Q: The target is a DUF6970 domain-containing protein from Bacteroidota: MKKVIVLIIFYTLLFSGCEKNNYDAPGCIKDKIREFTKTVICDSGASVSLYILNGKNVYVFSDGSCGADLGAAVYSEDCYSLGFLGGITGNTIIQGVKFYDKADFVKRIWKN

The starting nanobody, numbered sequentially along its chain, is: QVQLVESGGGLVQAGGSLRLSCAASGRTFKIYMMGWFRQAPGKEREFVAAIVSIFNGPYYADSVKGRFTISRDNAKNTVYLQMNSLKPEDTAVYYCAANLVQRVNGESYAEDYWGQGTQVTVSS

Predicted complex (target, then binder):
């Protein structure tokens, strides 16, 4: 009875861990997500989201707000940095346009 | 109490160079971001350059790309701004700024800190 319960709990934890590491994103973005989820500052409100800007996939890594607004890093699907939004920088522009006015939200890939 | 201490400002001729430094000191903290802002007379404070720890990237305002370089010495909690090819339009008070993270009663708080500013004057 106890041995079976312990095995089930251990087996469930292993599967849960694997599912969390299988993001719907390009390989280099998956790697960035895995590192980001380990380093977030705020206990909640951080996220990784997919947008389309000028017909291309872009990935927004938002740090959230816990006291101060921390802002968000924006990457291309090839993992080139496109810039940083908000926080103390106050920037709203990515690739020459107001990002949140011109980019279309597609989905949330991860959040805490 | 946390302090940001700037140095390296001064008077320089157009085309010249300056190097600014900013050290963060005080109680235990974790650095999320350190960077530089500037304010010319009659203008709003504007972003110049920053390093955001978890993204490791330097970020620059378009007006300084290719001329300014930000760098960090993590052992000293210090950032540097190397300013090359200076123009009269770069004349401003330059402020060091940081987002520092402290734990208070088991919760993490990110707070903004600002230095006192250092004058950079670029003459024709």
């Amino acid at each position: 009875m106890k041995k079976v319960i312990v095995l089930i709990i251990f087996y469930t934890l292993l599967f849960s861990g694997c599912e969390k590491n299988n993001y719907d994103a390009p390989g280099c973005i998956k790697d960035k997500i895995r590192e980001f989820t380990k380093t977030v500052i705020c206990d909640s409100g951080a996220s990784v989201s997919l947008y389309i800007l000028n017909g291309k996939n872009v990935y927004v890594f938002s740090d959230g707000s816990c006291g101060a607004d921390l802002g968000a890093a924006v990457y291309s699907e090839d993992c080139y940095s496109l810039g940083f939004l908000g926080g103390i920088t106050g920037n709203t522009i990515i690739q020459g346009v107001k990002f949140y006015d011109k980019a279309d939200f597609v989905k949330r890939i991860w959040k805490n | 109490q946390v302090q940001l201490v700037e140095s390296g400002g001064g008077l320089v001729q157009a085309g010249g160079s300056l190097r600014l430094s900013c050290a963060a000191s005080g109680r235990t903290f974790k650095i999320y971001m350190m960077g530089w802002f500037r304010q010319a007379p009659g203008k709003e404070r504007e972003f110049v350059a920053a390093i955001v720890s978890i993204f490791n990237g330097p970020y620059y305002a378009d007006s300084v790309k290719g001329r300014f370089t930000i760098s960090r010495d993590n052992a000293k909690n210090t950032v540097y701004l190397q300013m090359n090819s200076l123009k009269p339009e770069d004349t401003a008070v330059y402020y060091c700024a940081a987002n520092l993270v402290q734990r208070v009663n088991g919760e993490s708080y990110a707070e903004d800190y600002w230095g006192q500013g250092t004058q950079v004057t670029v003459s024709s």

Where do they meet?

A: The target offers helical Phe36, strand residues including Tyr75 and Phe84, and loops bearing Ile41, Asp43, Asp63, Cys66 to Gly71, and Ile88. All three nanobody CDRs and some framework residues take part. Every structure and outcome here is computed, not measured.

Q: Each round mutates the parent, the best design so far. Can Ile54Val/Tyr59Trp/Glu111Tyr out-bind the starting nanobody?

A: No, it is predicted to fall far short. In the parent's CDR2, Ile54 rests against target Phe36 and Thr39, and Tyr59 against target Gly83 and Phe84; CDR3's Glu111 grazes target Ala68. The variant has no reliable pose, so the cause is unclear.

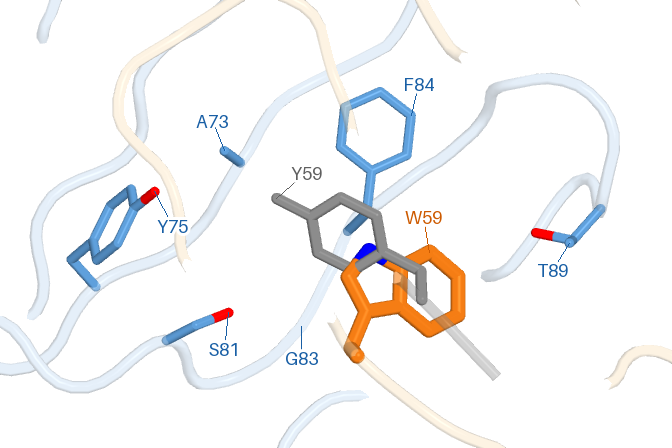
Tyr59Trp near target Gly83 and Phe84, with the old side chain gray, the new one orange and target residues blue. Dashes in these pictures mark polar contacts in a single prediction; only those that persist from model to model count as bonds in the text.

Q: Imagine only Asp112Thr. How would affinity compare?

A: Predicted affinity is higher, making this the parent. CDR3's Asp112 lay against target Ile88; threonine only brushes it and target Ala68, and framework Trp114 loses its Ile88 contact. Lighter contact doesn't explain a gain, but removing a charge beside a hydrophobic side chain might.

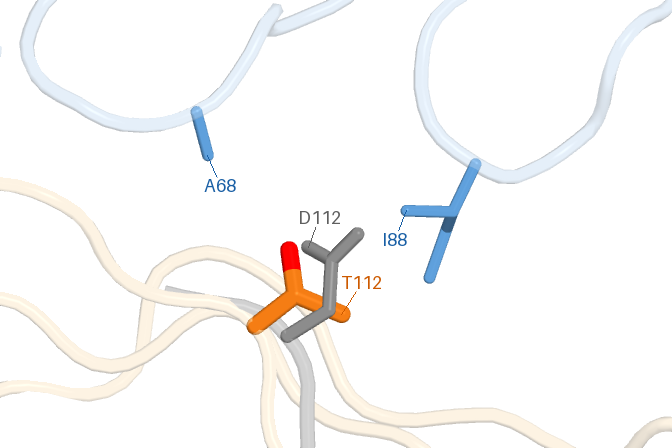
Asp112Thr with target Ala68 and Ile88.

Q: What's the verdict on Ile54Leu/Val101Ile/Tyr109Asp?

A: Unfavorable: weaker predicted binding. Leu54 keeps target Thr39 but loses Phe36. In CDR3, Ile101 still meets target Ile41, while Asp109 scarcely reaches target Cys66 and Gly67, which tyrosine covered. Either loss of packing could matter.

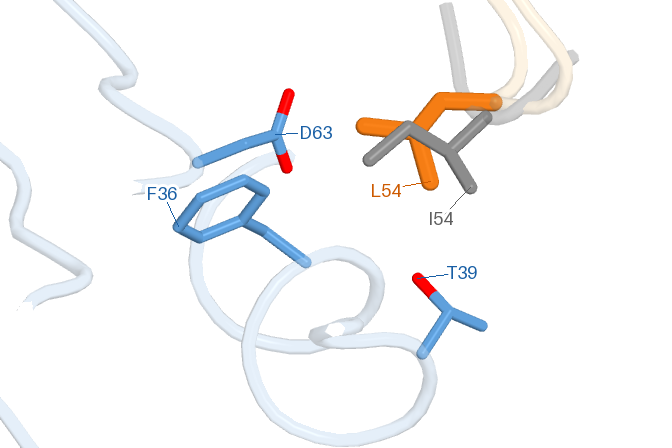
Ile54Leu with target Phe36, Thr39 and Asp63.

Q: Does Val101Phe/Glu107Lys/Tyr109Gln improve on the parent?

A: No, predicted binding declines. Phe101 retains target Ile41, and Gln109 retains target Cys66 but not Gly67. Lys107 removes a like-charge pairing between CDR3 and target Asp43, yet hardly touches that residue. Lost tyrosine packing may outweigh any relief, though the mutations can't be separated.

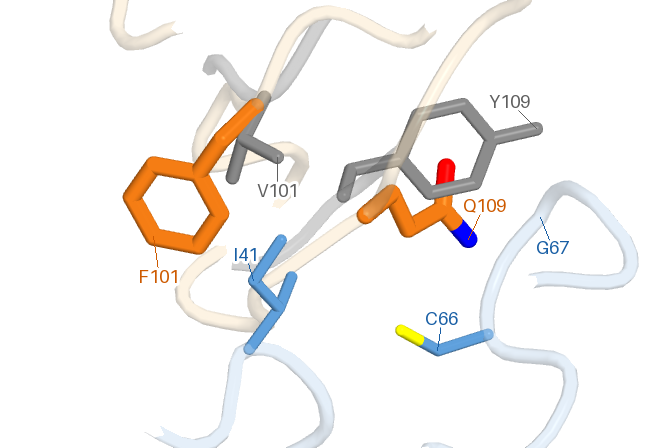
Tyr109Gln and Val101Phe with target Ile41, Cys66 and Gly67.

Q: Rank Tyr32Glu/Ala110Tyr/Thr112Phe against the parent.

A: The parent is predicted to bind far more strongly. Its CDR1 Tyr32 contacts target Ile41 and Leu70 and hydrogen-bonds to Asp63. Its CDR3 Ala110 sits against target Leu70, bonding backbone to backbone with Cys66 and Ala68. Two new rings might crowd that loop, and glutamate might repel Asp63, but no trustworthy pose emerges to confirm either.

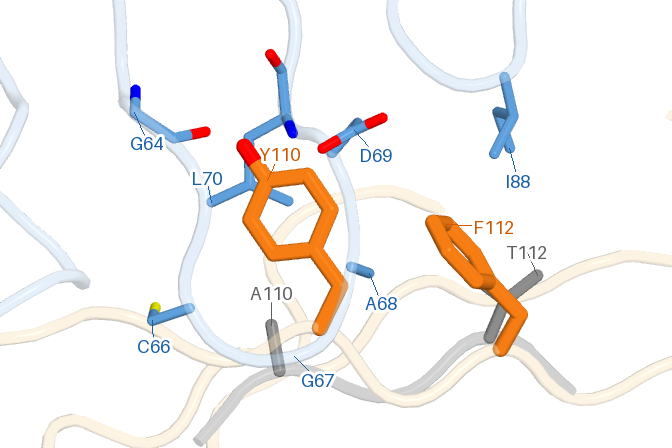
Ala110Tyr and Thr112Phe laid onto the parent's pose, near target Cys66, Ala68, Leu70 and Ile88.

Q: Where does Tyr32Phe/Ser108Trp/Tyr109His stand?

A: Behind the parent in predicted binding. Lacking a hydroxyl, Phe32 loses the hydrogen bond to target Asp63, and it also leaves Ile41. CDR3's Trp108 picks up target Ile41 and keeps the backbone bond to Asp43, while His109 holds only target Gly67. Binder Ile54 and Phe55 both leave target Phe36, and Phe55 leaves Phe61. The losses are too scattered to blame on one mutation.

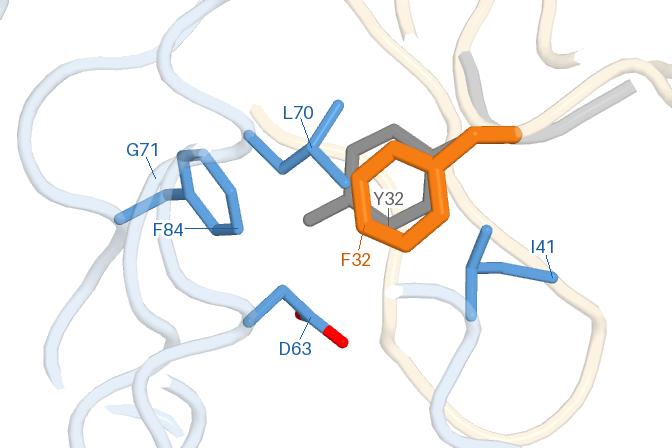
Tyr32Phe with target Ile41, Asp63 and Leu70.

Q: Can Gly57Asp out-bind the parent?

A: Yes, it is predicted to, and it is carried forward. CDR2's Gly57 had no steady contact, whereas aspartate hydrogen-bonds to target Tyr75. Binder Phe55 also trades target Ala73 and Phe84 for Lys32 and Glu35. A carboxylate is a good partner for a tyrosine hydroxyl, so the new bond plausibly explains the gain.

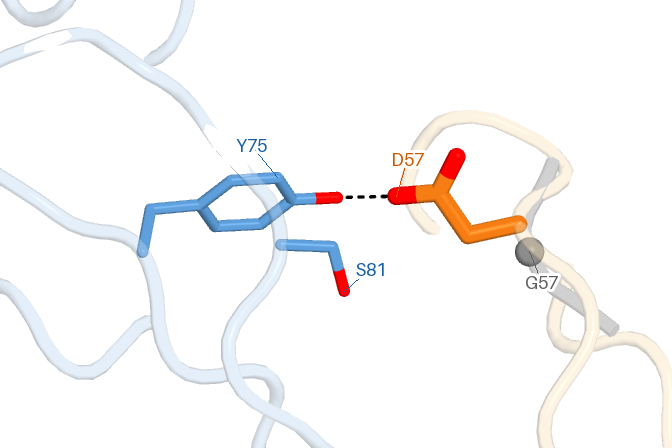
Gly57Asp with target Tyr75 and Ser81.

Q: Suppose Tyr32Glu is the only difference. What happens to affinity?

A: It is predicted to drop. Glutamate still contacts target Ile41, Asp63 and Leu70, but loses tyrosine's hydrogen bond to the Leu70 backbone and puts negative charge beside Asp63. Both probably hurt, despite new packing of binder Asp57 against target Tyr75 and Ser81.

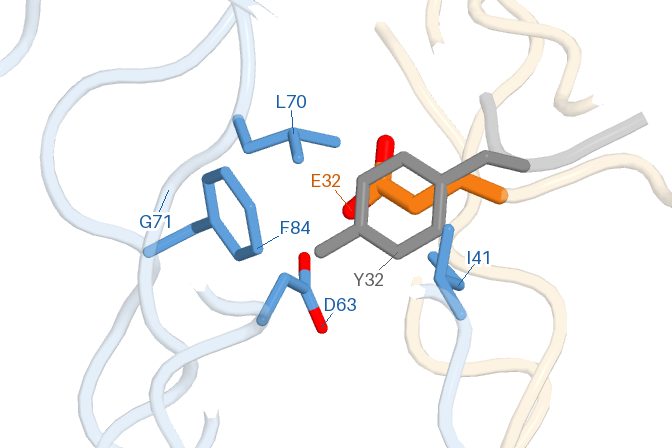
Tyr32Glu with target Ile41, Asp63 and Leu70.

Q: And the verdict on Met33Ala/Ile54Thr/Ser108Asn?

A: Favorable: stronger predicted binding, so all three enter the parent. CDR1's Ala33 reaches target Ile88, as methionine did. Thr54 keeps target Phe36 and turns plain contact with Asp63 into a hydrogen bond. Asn108 keeps the backbone bond to target Asp43 while adding packing against Ile41 and a bond to its backbone. Binder Phe55 regains target Ala73. The added bonds may drive the gain, but credit belongs to the set.

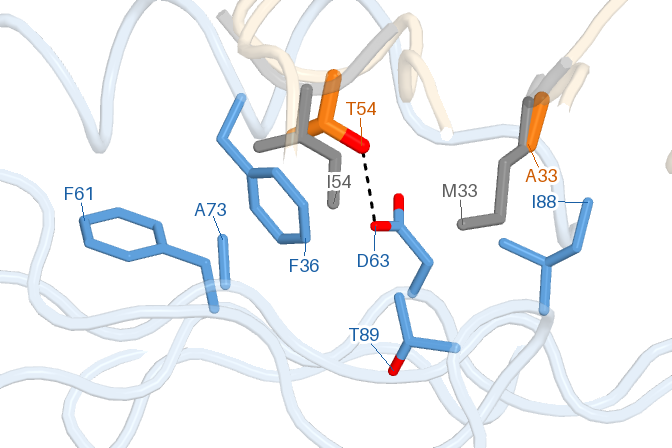
Ile54Thr and Met33Ala with target Phe36, Asp63 and Ile88.

Q: Is binding improved by Glu107Thr?

A: No, it is predicted to be on a par, and the parent stays. Threonine removes the like charge near target Asp43 but makes only a glancing contact. That repulsion apparently costs little.

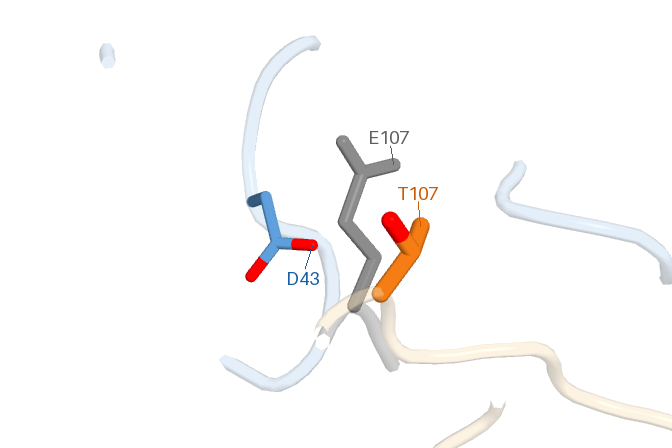
Glu107Thr with target Asp43.

Q: Which binds more strongly, Asn99Ile or the parent?

A: Neither; they are predicted to be equivalent, so Asn99 remains. This CDR3 position swaps contact with target Leu70 for Ile88, which binder Ala50 now touches too. The exchange of hydrophobic partners seems to balance out.

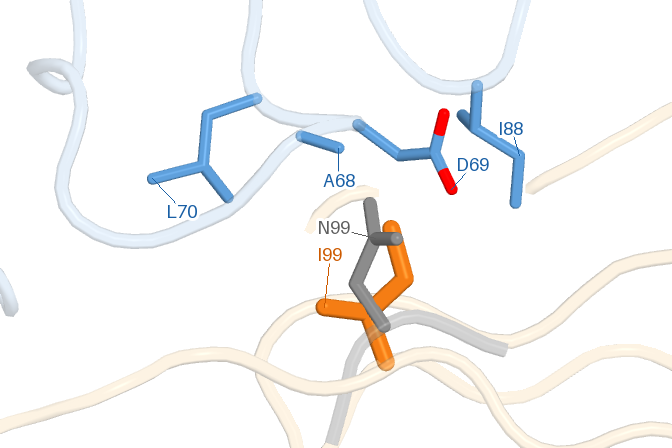
Asn99Ile with target Leu70 and Ile88.

Q: Where does Tyr32His/Gly35Pro/Asn108His land?

A: Behind the parent, by prediction. His32 still bonds to target Asp63, but not to the Leu70 backbone. His108 adds a bond to target Asp43 while giving up Ile41. CDR1's Pro35 packs against target Ile88, which glycine only grazed, and binder Thr112 bonds to target Asp69. However, binder Ala33, Phe55 and Asn99 lose target Ile88, Ala73 and Leu70, respectively. Together the losses seem to outweigh the gains.

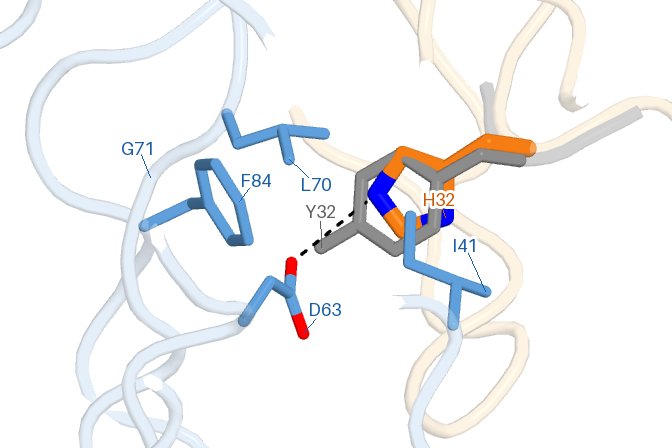
Tyr32His with target Ile41, Asp63 and Leu70.

Q: Can Ala33Gly beat the parent?

A: No, it falls short in the prediction. Without the methyl group, steady contact with target Ile88 disappears. Binder Thr54 also loses its bond to target Asp63, and Phe55 leaves target Ala73, suggesting that this small side chain helps seat CDR2 as well.

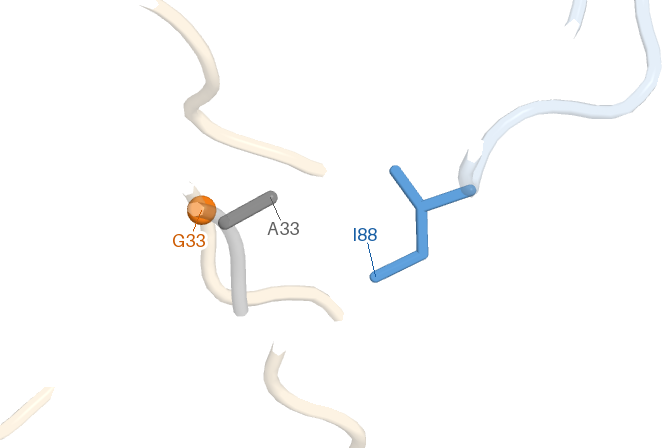
Ala33Gly with target Ile88.

Q: Picture the parent with just Val52Phe. How does affinity compare?

A: It is expected to be lower. CDR2's Val52 touches target Phe84; phenylalanine adds Ile88 and Thr89. Binder Ala50 also gains target Ile88, while Phe55 loses target Ala73. The larger ring may disturb the fit nearby, so more contact need not help.

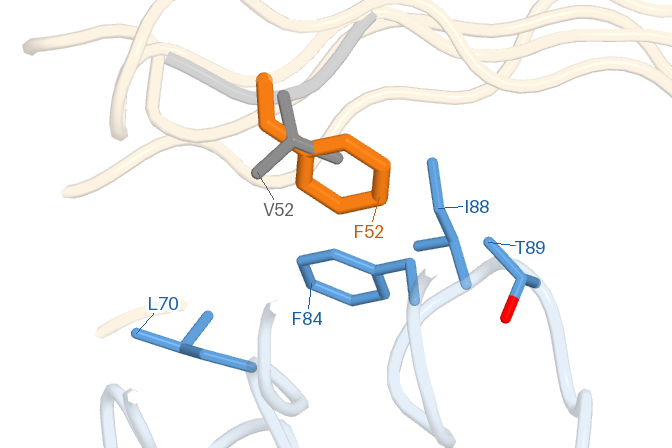
Val52Phe with target Phe84, Ile88 and Thr89.

Q: What's the verdict on Ala33Thr?

A: Unfavorable: binding is modelled as weaker. Threonine retains target Ile88, but binder Tyr32 loses its bond to the target's Leu70 backbone, and Phe55 leaves target Ala73. Since even methionine fitted here earlier, branching or polarity seems a likelier problem than size alone.

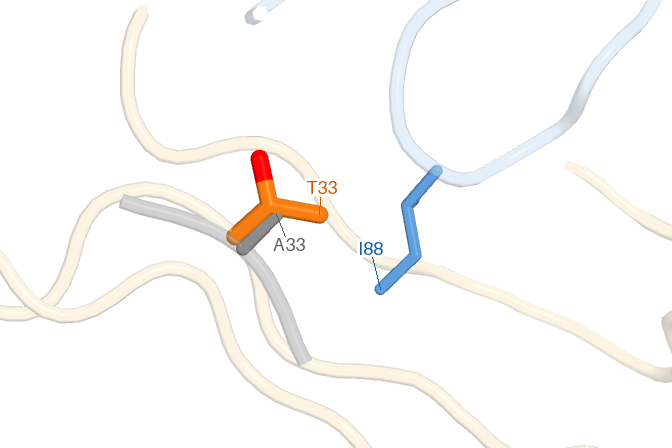
Ala33Thr with target Ile88.

Q: Does Tyr59Asn improve binding?

A: No, predicted binding declines. Tyrosine lies against target Gly83 and Phe84, whereas asparagine hardly reaches them. A flat ring probably suits the exposed backbone at glycine and the aromatic residue beside it.

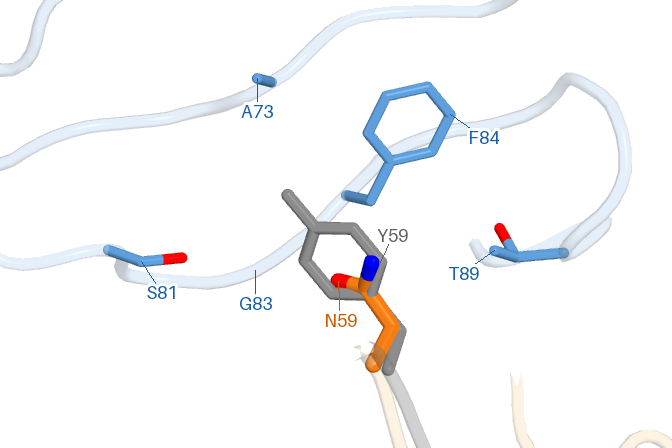
Tyr59Asn with target Gly83 and Phe84.

Q: Which design is best overall?

A: The one carrying Met33Ala/Ile54Thr/Gly57Asp/Ser108Asn/Asp112Thr. It is predicted to bind far better than the start, with a confidently modelled interface: QVQLVESGGGLVQAGGSLRLSCAASGRTFKIYAMGWFRQAPGKEREFVAAIVSTFNDPYYADSVKGRFTISRDNAKNTVYLQMNSLKPEDTAVYYCAANLVQRVNGENYAETYWGQGTQVTVSS

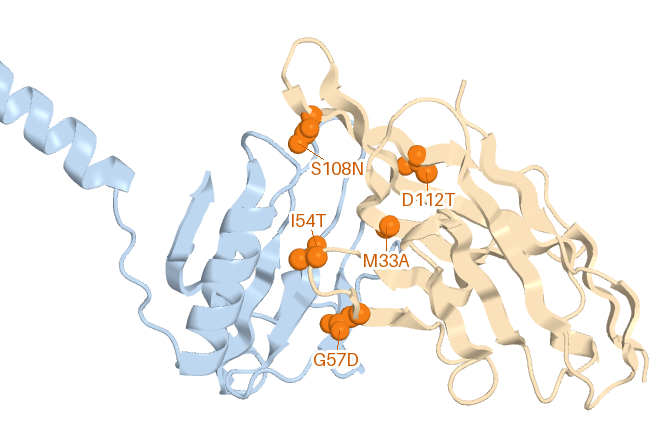
The final complex, with the target pale blue, the binder pale orange and side chains that differ from the start as orange spheres.

Q: What does this target want from a binder?

A: The predictions favor aromatic packing with well-placed hydrogen bonds. Binder Tyr32 provides both, at target Ile41, Asp63 and Leu70. Binder Tyr59 covers target Gly83 and Phe84, and the unmutated Phe55 lies among target Phe36, Phe61 and Tyr75. Binder Tyr109 covers target Cys66 and Gly67, though it was only replaced in combinations, all predicted to bind more weakly. Next to it, Ala110 pairs with the target's backbone.

Among short polar side chains, the predictions favor Asp57 facing target Tyr75, and uncharged Thr112 over aspartate. Thr54 at target Asp63 and Asn108 at target Ile41 are supported only as a set with Ala33. Compact, nonpolar Ala33 and Val52 suit target Ile88 and Phe84, while binder positions 99 and 107 tolerate the substitutions tried.

The predictions disfavor negative charge beside target Asp63 and, on the binder, glycine or threonine at 33, a bulky ring at 52, and a small polar replacement for the ring at 59.